# Mutating an antibody against Helicobacter ribonuclease P protein

The target is the protein component of Helicobacter ribonuclease P: MQSLKTKQDFDFVYKRGKRIYAKSFLIYVLKNQKQETFLGLSVSKKIGIACRRNQIKRRFRAICHLHQNKLQSLSLIIVPKIEILASSFSDLENDFLKCIKFFSKQQDF

The starting antibody Fv, with heavy (HC) and light (LC) chains each numbered sequentially: VH: QVQLQESGPGLVKPSETLSLTCTVSGFSISMDDWHWVRQAPGKGLEWLGVIKHNGKTKYNTPFTSRLTISVDTSKNQFSLKLSSVTAADTAVYYCAREEALAFDHWGQGTLVTVSS VL: EIVLTQSPDFQSVTPKEKVTITCRASQSVELGLHWYQQKPDQSPKLLIKHVKFLASGIPSRFSGSGSGTDFTLTINSLEAEDAATYYCQQSDSYPWTFGQGTKLEIK

Here is the predicted structure of the unmutated complex.
């Protein structure tokens, strides 16, 4: 699993990815051609202080690592919403998997 | 702002091919997935199919042998061809843009009547 | 194929009332359930995407709820301009399908 690194990498996924809305975050999902999973995390300063934002990032990295067999050849951007402050790890994991399943059902071409 | 407009003949004879074009303005057609939906007079909405930004298509089951959706990126248009039409194909035909896996923009619709 | 069954088919309603329209899917559609409004001689207009998220420019009197197979569109205080036919639509699985529609009229 790799990180999205440049503004150009993020812009590509923002423009070409499918937007999927969950209770506590928005996710962009794009099929890529690189046989790799790419993850971007865009956590606004409105969410909280740096240590809280870093905790949120660690949670999503852990979720993606646990489920990386479902994320092959996907580029992802996760954008947390303020509601994430009241979400458990299990809530985030379940919502994330629903988003990935929803996207994947459209890719069976 | 994105705008979609359907164009094509409003009358088609039975057994012939219904051909429609959707002209897209305000957005590049190569960036999204584009759909055709129809509505027979006084009836509900029926999904016909999609052309994805990668050029791949998916058609609703009753139409797999008769329907072709194609794209012309140089004209910013996508098209529908439905062969071997009957009176049952009389409907208003809509083109639609897919955004976030829903239809956020629709054309105004064009009535196509299949009659002798 | 996923069949969407709406209820009721038709409802005559008084302004300011709360209106509830249901959509039942023949199998789970999770996040892939959307609602459209269609006024006479007009194109459909997206109201709600992904079960509960209002589309841009849609008044807050509209809301969506539900999960799995059972979904609800609610109009909290009906206005005269809300007289229309309402459709649910699923994008969970191909082929994409619509409900049969619910027509709302004003008394």
């Amino acid at each position: 699993m790799q990180s999205l690194k440049t503004k150009q990498d993020f812009d590509f996924v923002y423009k070409r990815g499918k937007r999927i809305y969950a209770k506590s975050f928005l996710i962009y999902v794009l099929k890529n051609q690189k046989q790799e999973t790419f993850l971007g995390l865009s956590v606004s300063k409105k969410i909280g202080i740096a240590c809280r934002r870093n905790q949120i990032k660690r949670r999503f990295r852990a979720i993606c690592h646990l489920h990386q067999n479902k994320l092959q050849s996907l580029s992802l951007i996760i954008v947390p919403k303020i509601e994430i402050l009241a979400s458990s790890f299990s809530d985030l994991e379940n919502d994330f998997l629903k988003c990935i399943k929803f996207f994947s059902k459209q890719q069976d071409f | 702002q994105v705008q979609l407009q359907e164009s094509g003949p409003g009358l088609v004879k039975p057994s012939e091919t219904l051909s429609l074009t959707c002209t897209v303005s305000g957005f590049s057609i190569s960036m999204d997935d584009w759909h055709w939906v129809r509505q027979a007079p006084g009836k509900g909405l029926e999904w016909l199919g999609v052309i994805k930004h990668n050029g791949k298509t998916k058609y609703n089951t009753p139409f797999t042998s008769r329907l072709t959706i194609s794209v012309d990126t140089s004209k910013n248009q996508f098209s529908l061809k439905l062969s071997s039409v009957t009176a049952a194909d009389t409907a208003v035909y809509y083109c639609a843009r897919e955004e976030a896996l829903a239809f956020d923009h629709w054309g105004q619709g064009t009535l196509v009547t299949v009659s002798s | 194929e996923i069949v969407l069954t709406q209820s009721p088919d038709f409802q005559s309603v008084t302004p300011k009332e709360k209106v509830t329209i249901t959509c039942r899917a023949s199998q789970s559609v999770e996040l892939g359930l959307h609602w459209y409004q269609q006024k006479p001689d007009q194109s459909p207009k997206l109201l709600i995407k992904h079960v509960k998220f209002l589309a841009s420019g849609i008044p807050s009197r509209f809301s969506g709820s539900g999960s799995g197979t059972d979904f609800t569109l609610t109009i909290n205080s009906l206005e005269a301009e809300d007289a229309a036919t309402y459709y649910c639509q699923q994008s969970d699985s191909y082929p994409w399908t619509f409900g049969q529609g619910t027509k709302l009229e004003i008394k």

Nothing here was measured experimentally; the structures and binding effects are computational predictions.

## 1. HC V50->L / LC G32->A

Should we expect HC V50->L / LC G32->A to leave binding intact, or change it?

Prediction: Change it, much for the worse.

In the starting design, our first template, HC V50 makes no consistent target contact and LC G32 only grazes the target's F102. With both enlarged, the antibody cannot be placed reliably on the target. Crowding is plausible, but neither mutation can be singled out.

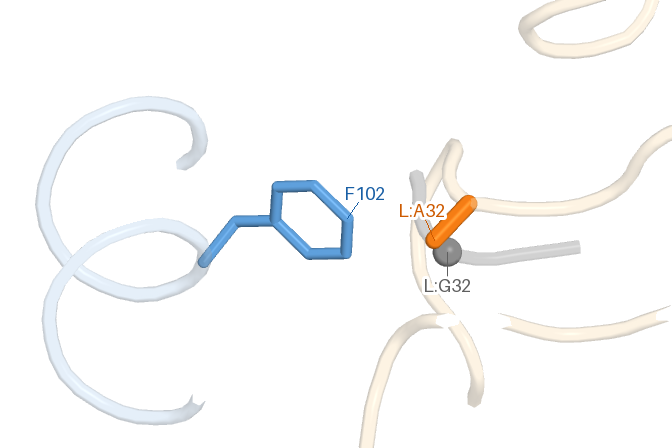
LC G32->A beside target F102, with the old side chain in gray, the new in orange and the target in blue. Here and below, any dashes link polar atoms that lie close in one sampled model; the text follows the consensus of the predictions, so the two can differ.

## 2. HC L101->F / LC L31->I / LC W96->L

Does HC L101->F / LC L31->I / LC W96->L tend to improve or spoil binding?

Prediction: It tends to spoil it, badly.

All three positions meet one target helix. HC L101 lies against its F102 and Q106, plus strand residues K18 and I20. LC L31 covers the target's K98, C99 and F102, and LC W96 hydrogen-bonds to Q106. A leucine side chain cannot make that bond, but with no dependable model of the complex, the cause stays open.

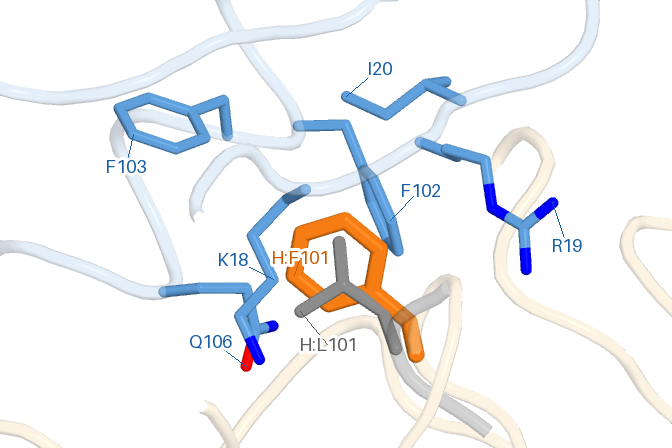
HC L101->F among target K18, I20, F102 and Q106.

## 3. LC W96->H

Is the LC W96->H variant a weaker or stronger partner for the target?

Prediction: Far weaker, it appears.

This mutation alone leaves the antibody without a convincing binding position. Histidine can donate a hydrogen bond, but its smaller ring may fall short of target Q106, or fail to fill the space tryptophan occupies.

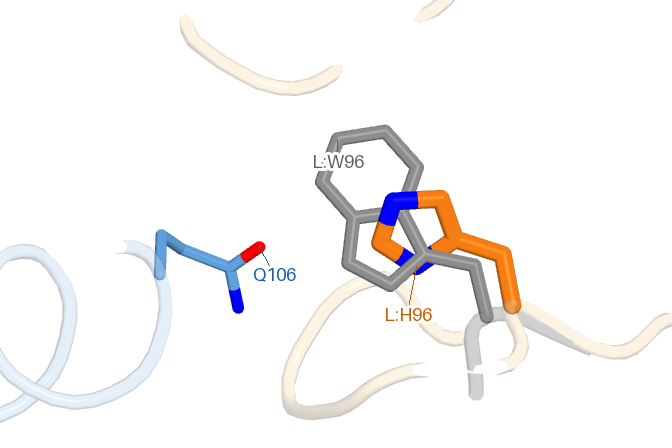
LC W96->H next to target Q106.

## 4. HC L101->G

Will HC L101->G leave binding intact, or change it?

Prediction: Change it, greatly for the worse.

Glycine removes the side chain that spans the target's K18, I20, F102 and Q106, and no reliable complex emerges. This patch between strand and helix probably needs hydrophobic bulk, and glycine may also loosen the CDR-H3 loop.

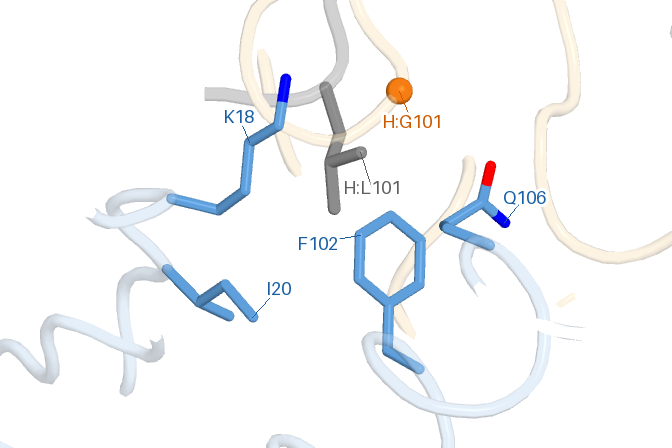
HC L101->G with target K18, I20, F102 and Q106.

## 5. HC E99->I / HC A100->S / HC L101->F

Is HC E99->I / HC A100->S / HC L101->F likely to improve or spoil binding?

Prediction: It is likely to improve it, and this variant becomes the template.

HC I99 gives up glutamate's salt bridge to target R19 and only brushes that residue. HC S100 still rests on R19 and adds a hydrogen bond to its backbone, while HC F101 covers the same four residues as leucine. The light chain loses some packing on the target's K98, Y21 and I20. The new bond or larger ring may outweigh those losses, but the credit belongs to the set.

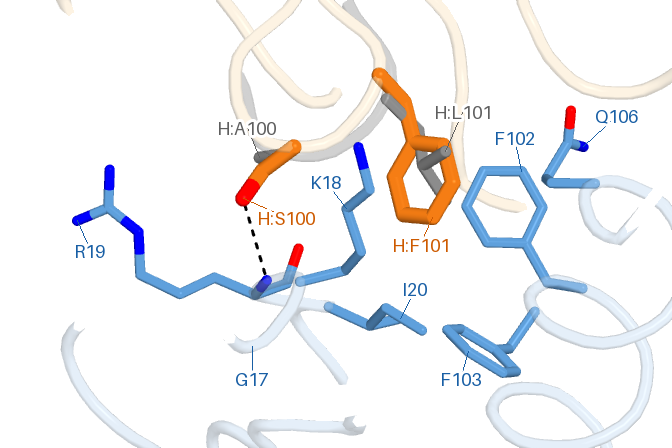
HC L101->F and HC A100->S near target K18, R19, I20, F102 and Q106.

## 6. HC E98->D

Does HC E98->D make a weaker or stronger partner?

Prediction: Stronger, it appears, so the mutation is carried forward.

Aspartate keeps the salt bridge to target K18 and adds a backbone hydrogen bond with it. HC I99 now packs against target R19 and pairs with it backbone to backbone, and HC F101 reaches target F103, although HC S100 loses its hydrogen bond. The shorter acid seems to draw the loop closer to the target strand.

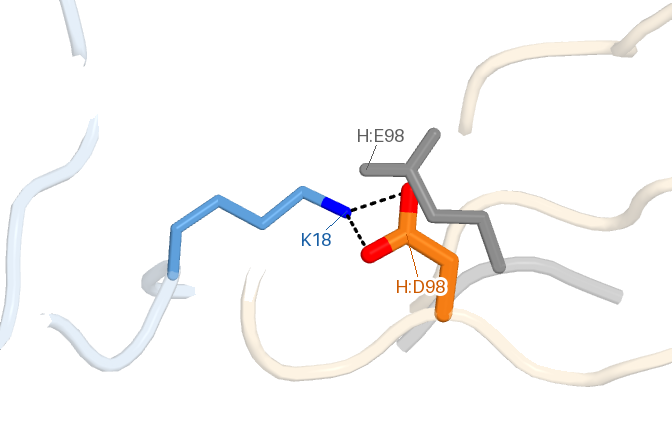
HC E98->D beside target K18.

## 7. HC M31->D / LC F53->H

Should we expect HC M31->D / LC F53->H to preserve binding, or change it?

Prediction: Change it, for the better. Both mutations join the template.

HC D31 keeps methionine's packing on the target's K15 and R16 and forms salt bridges with both, a natural match for this basic patch. LC H53 touches only target Y21, where phenylalanine also reached A22 and K23, and LC K49 loses its hydrogen bond to Y21. The charge pairs are a tempting explanation, but neither mutation is tested alone.

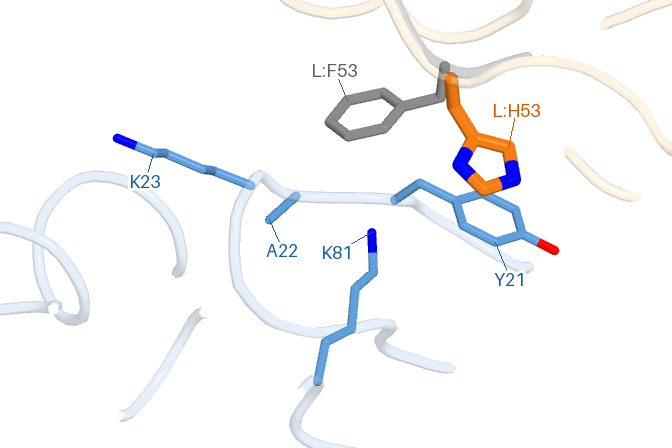
LC F53->H with target Y21, A22, K23 and K81.

## 8. HC D98->E / HC S100->R / LC S91->I

Does HC D98->E / HC S100->R / LC S91->I tend to help or spoil binding?

Prediction: It tends to spoil it severely.

HC E98 keeps the salt bridge to target K18, but the backbone bonds to K18 and R19 disappear. HC R100 bonds to the backbone of target Y14, yet both it and LC K49 now put positive charge near R19. LC I91 adds packing on target F102. Repulsion and poorer strand pairing could outweigh the new contacts.

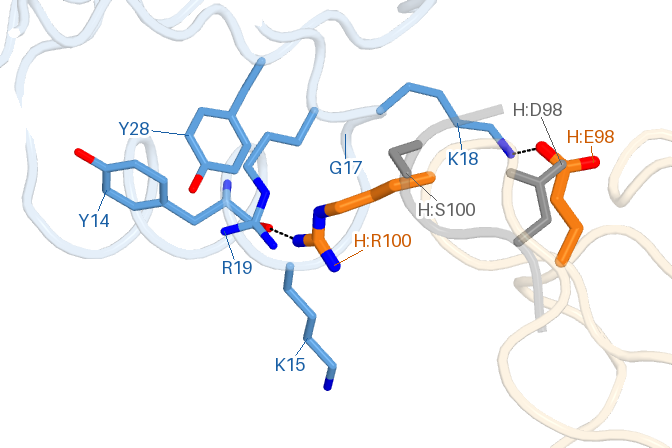
HC S100->R and HC D98->E near target Y14, K18 and R19.

## 9. HC K56->W / LC D92->E

Is the HC K56->W / LC D92->E variant a weaker or stronger partner?

Prediction: Weaker, it appears.

HC K56 lies against target F109, whereas tryptophan finds no lasting contact, and HC K58 and LC Y94 lose F109 too. LC E92 retains the salt bridge to target K105 and the backbone bond to Q106, but no longer packs against K105. Either loss of packing could matter.

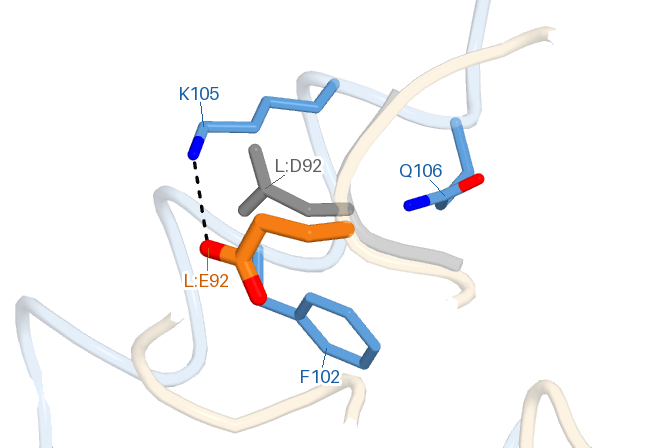
LC D92->E beside target F102, K105 and Q106.

## 10. HC K52->L / LC D92->E

Would HC K52->L / LC D92->E leave binding intact, or change it?

Prediction: Change it, much for the worse.

HC K52 only skims target Q106, while leucine settles against F109. LC E92 again keeps its polar bonds and loses packing on target K105. Elsewhere, HC D31 loses packing on target K15 and LC K49 regains its bond to Y21. These modest shifts do not explain so large a drop.

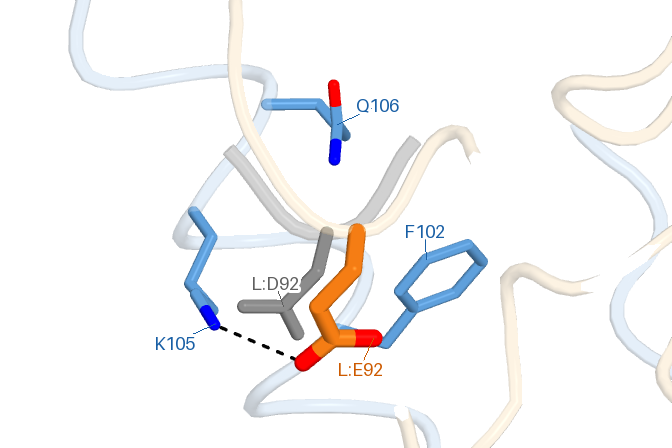
LC D92->E with target F102, K105 and Q106.

## 11. LC S91->F

Does the LC S91->F mutation tend to improve or spoil binding?

Prediction: It tends to spoil it, by a wide margin.

The backbone bond to target Q106 survives, and the ring adds contact with F102. Despite new hydrogen bonds elsewhere, HC D98 loses both its links to target K18, and LC K49 approaches the like-charged R19. Bulk here may shift the antibody out of register, which would also fit the isoleucine in variant 8.

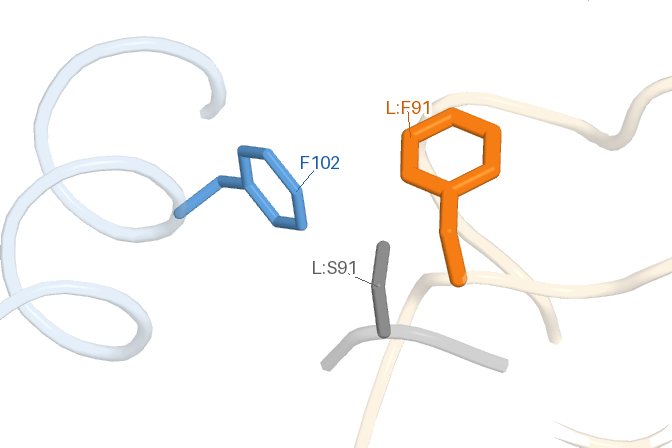
LC S91->F next to target F102.

## 12. HC F101->Y

Is the HC F101->Y variant a weaker or stronger partner?

Prediction: Apparently neither, so the template stays.

Tyrosine preserves the packing on the target's K18, I20, F102, F103 and Q106 and adds a hydrogen bond to Q107. LC H53 gains one to target K81. Such bonds may do little more than replace bonds to water.

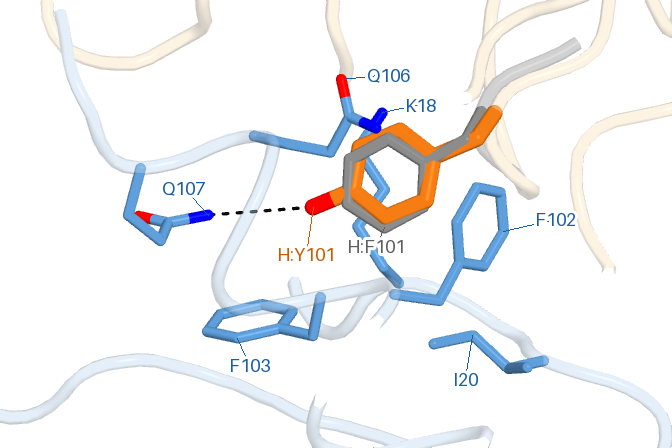
HC F101->Y among target K18, I20, F102, F103, Q106 and Q107.

## 13. HC K52->L

Should we expect HC K52->L alone to leave binding intact, or change it?

Prediction: Change it, for the worse.

Lysine hardly reaches target Q106 and leucine holds no stable contact, so the contacts offer little explanation. The drop is smaller than in variant 10, suggesting that LC D92->E adds a cost of its own there.

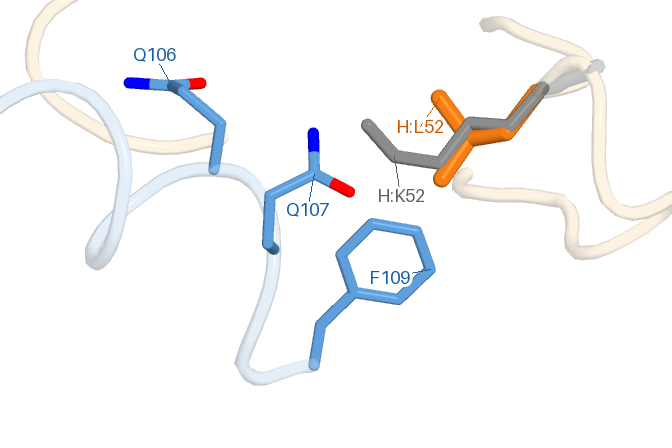
HC K52->L near target Q106, Q107 and F109.

## 14. HC D31->M / HC I99->E / HC F101->L

Does HC D31->M / HC I99->E / HC F101->L tend to improve or spoil binding?

Prediction: It seems to do neither, and the template is unchanged.

All three mutations restore starting residues. HC M31 loses the salt bridges to the target's K15 and R16 but adds contact with F12, and HC L101 lets go of target I20 and F103. Meanwhile, HC E99 forms a salt bridge with target R19 while keeping the backbone pairing, and HC D32 gains one with K18. The changes may cancel, or the retained HC D98, HC S100 and LC H53 may supply much of the earlier gain.

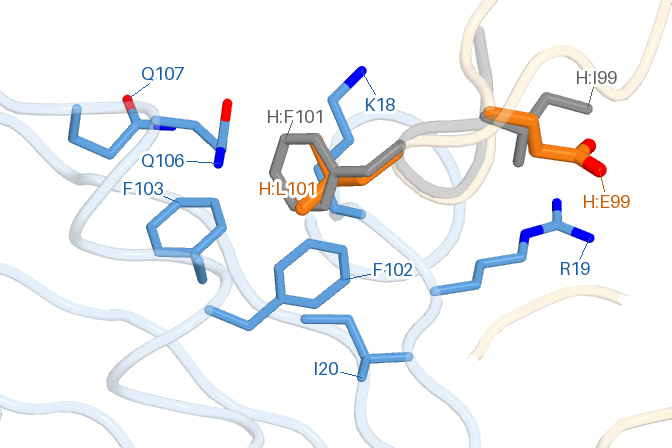
HC F101->L and HC I99->E with target K18, R19, I20, F102, F103 and Q106.

## 15. HC K58->F / HC I99->Q / LC H53->V

Does HC K58->F / HC I99->Q / LC H53->V give a weaker or stronger partner?

Prediction: Weaker, it appears.

HC Q99 maintains the packing and backbone bond with target R19, and LC V53 still meets Y21. The visible loss is at HC 58, where phenylalanine fails to keep lysine's contact with target F109. That is a possible cause, though the other mutations could contribute.

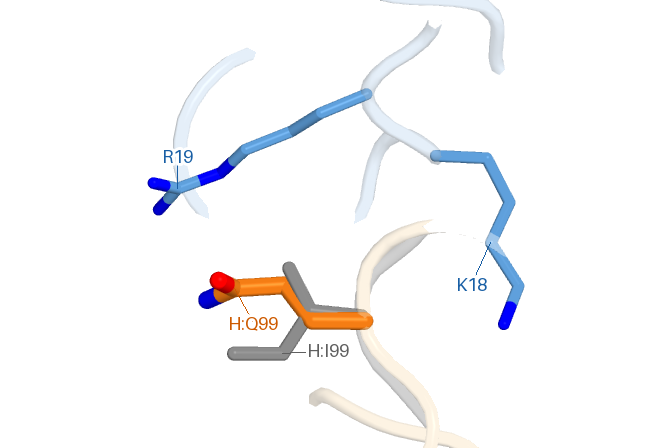
HC I99->Q beside target K18 and R19.

## 16. HC F101->I

Will HC F101->I leave binding intact, or change it?

Prediction: Leave it about intact. The template keeps phenylalanine.

Isoleucine reaches the same five target residues. Taken with the leucine, tyrosine and glycine variants, this suggests that the site needs a sizeable hydrophobic side chain, aromatic or not.

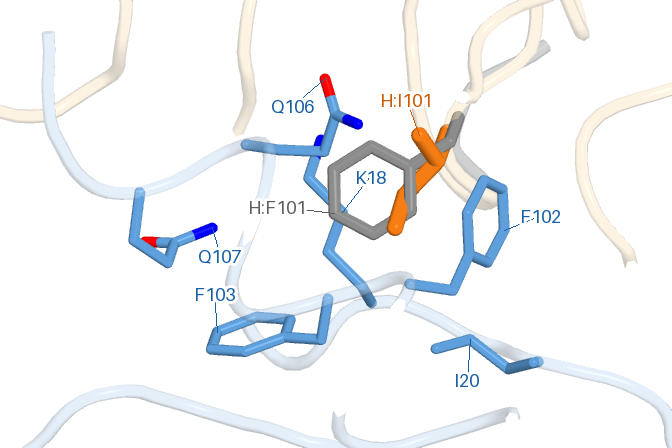
HC F101->I among target K18, I20, F102, F103 and Q106.

## 17. HC K52->R / LC G32->L / LC W96->Q

Is HC K52->R / LC G32->L / LC W96->Q likely to improve or spoil binding?

Prediction: It is likely to spoil it badly.

No trustworthy complex emerges, so the new contacts are unknown. Arginine conserves the charge at HC 52, but leucine adds bulk beside target F102, and glutamine replaces the tryptophan that bonds to target Q106. The light chain changes echo variants 1 to 3, making them the likelier suspects.

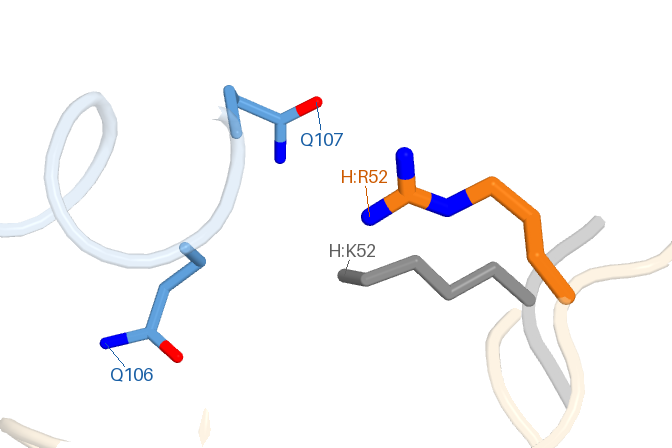
HC K52->R near target Q106 and Q107, with the variant laid onto the template's pose.

## 18. HC K56->V / HC S100->W / LC L31->M

Is the HC K56->V / HC S100->W / LC L31->M variant a weaker or stronger partner?

Prediction: Much weaker, it appears.

LC M31 keeps leucine's contacts, and HC W100 extends from target R19 to Y21 and L26. HC V56 touches target D108 instead of F109, HC K52 gains a salt bridge to D108, and HC K58 and LC Y94 lose F109. Releasing F109 or crowding the strand with tryptophan may cost more than the added contacts return.

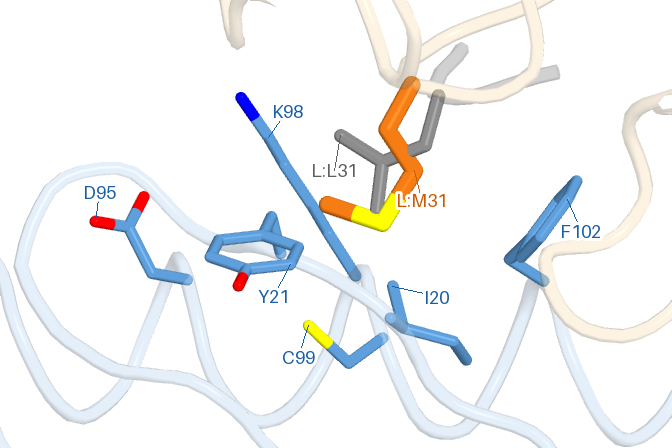
LC L31->M near target K98, C99 and F102.

## What this target wants from a binder

The best design is variant 7, which is predicted to bind far better than the start. It carries HC M31->D / HC E98->D / HC E99->I / HC A100->S / HC L101->F / LC F53->H.

Its sequence: VH: QVQLQESGPGLVKPSETLSLTCTVSGFSISDDDWHWVRQAPGKGLEWLGVIKHNGKTKYNTPFTSRLTISVDTSKNQFSLKLSSVTAADTAVYYCARDISFAFDHWGQGTLVTVSS VL: EIVLTQSPDFQSVTPKEKVTITCRASQSVELGLHWYQQKPDQSPKLLIKHVKHLASGIPSRFSGSGSGTDFTLTINSLEAEDAATYYCQQSDSYPWTFGQGTKLEIK

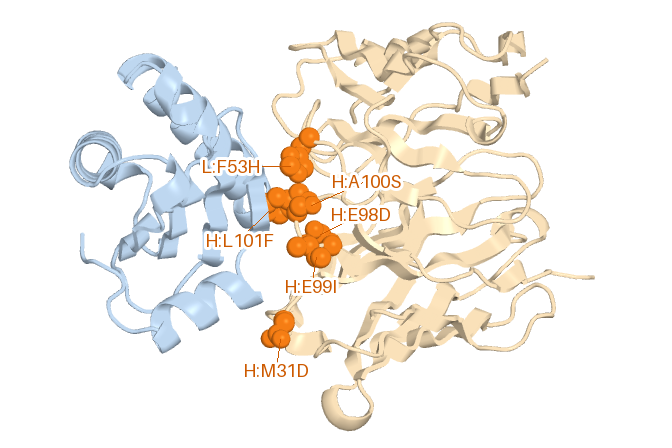
The final complex, with the target in pale blue, the binder in pale orange and side chains that differ from the start as orange spheres.

The predictions favor acidic side chains facing the target's K15, R16 and K18, supplied here by HC D31, HC D33 and HC D98. The case is clearest for the short aspartate at HC 98, the only gain traced to a single mutation. HC 99 can pair with target R19 through its backbone using several side chains, while HC 101 needs hydrophobic bulk between the target's strand and helix.

Along that helix, the predictions favor keeping LC L31 against target F102, LC D92 at K105 and especially LC W96 at Q106. LC K49, LC H50 and LC H53 hold the target strand around Y21, and HC K56, HC K58 and LC Y94 gather around target F109.

They argue against glycine at HC 101, leucine at HC 52, bulk at LC 91 and replacing LC W96. Enlarging LC G32 or putting arginine or tryptophan at HC 100 also looks risky, though those mutations appear only in combinations. Across these models, an added contact is a poor trade when it disturbs the hold on the target's K18 or F109.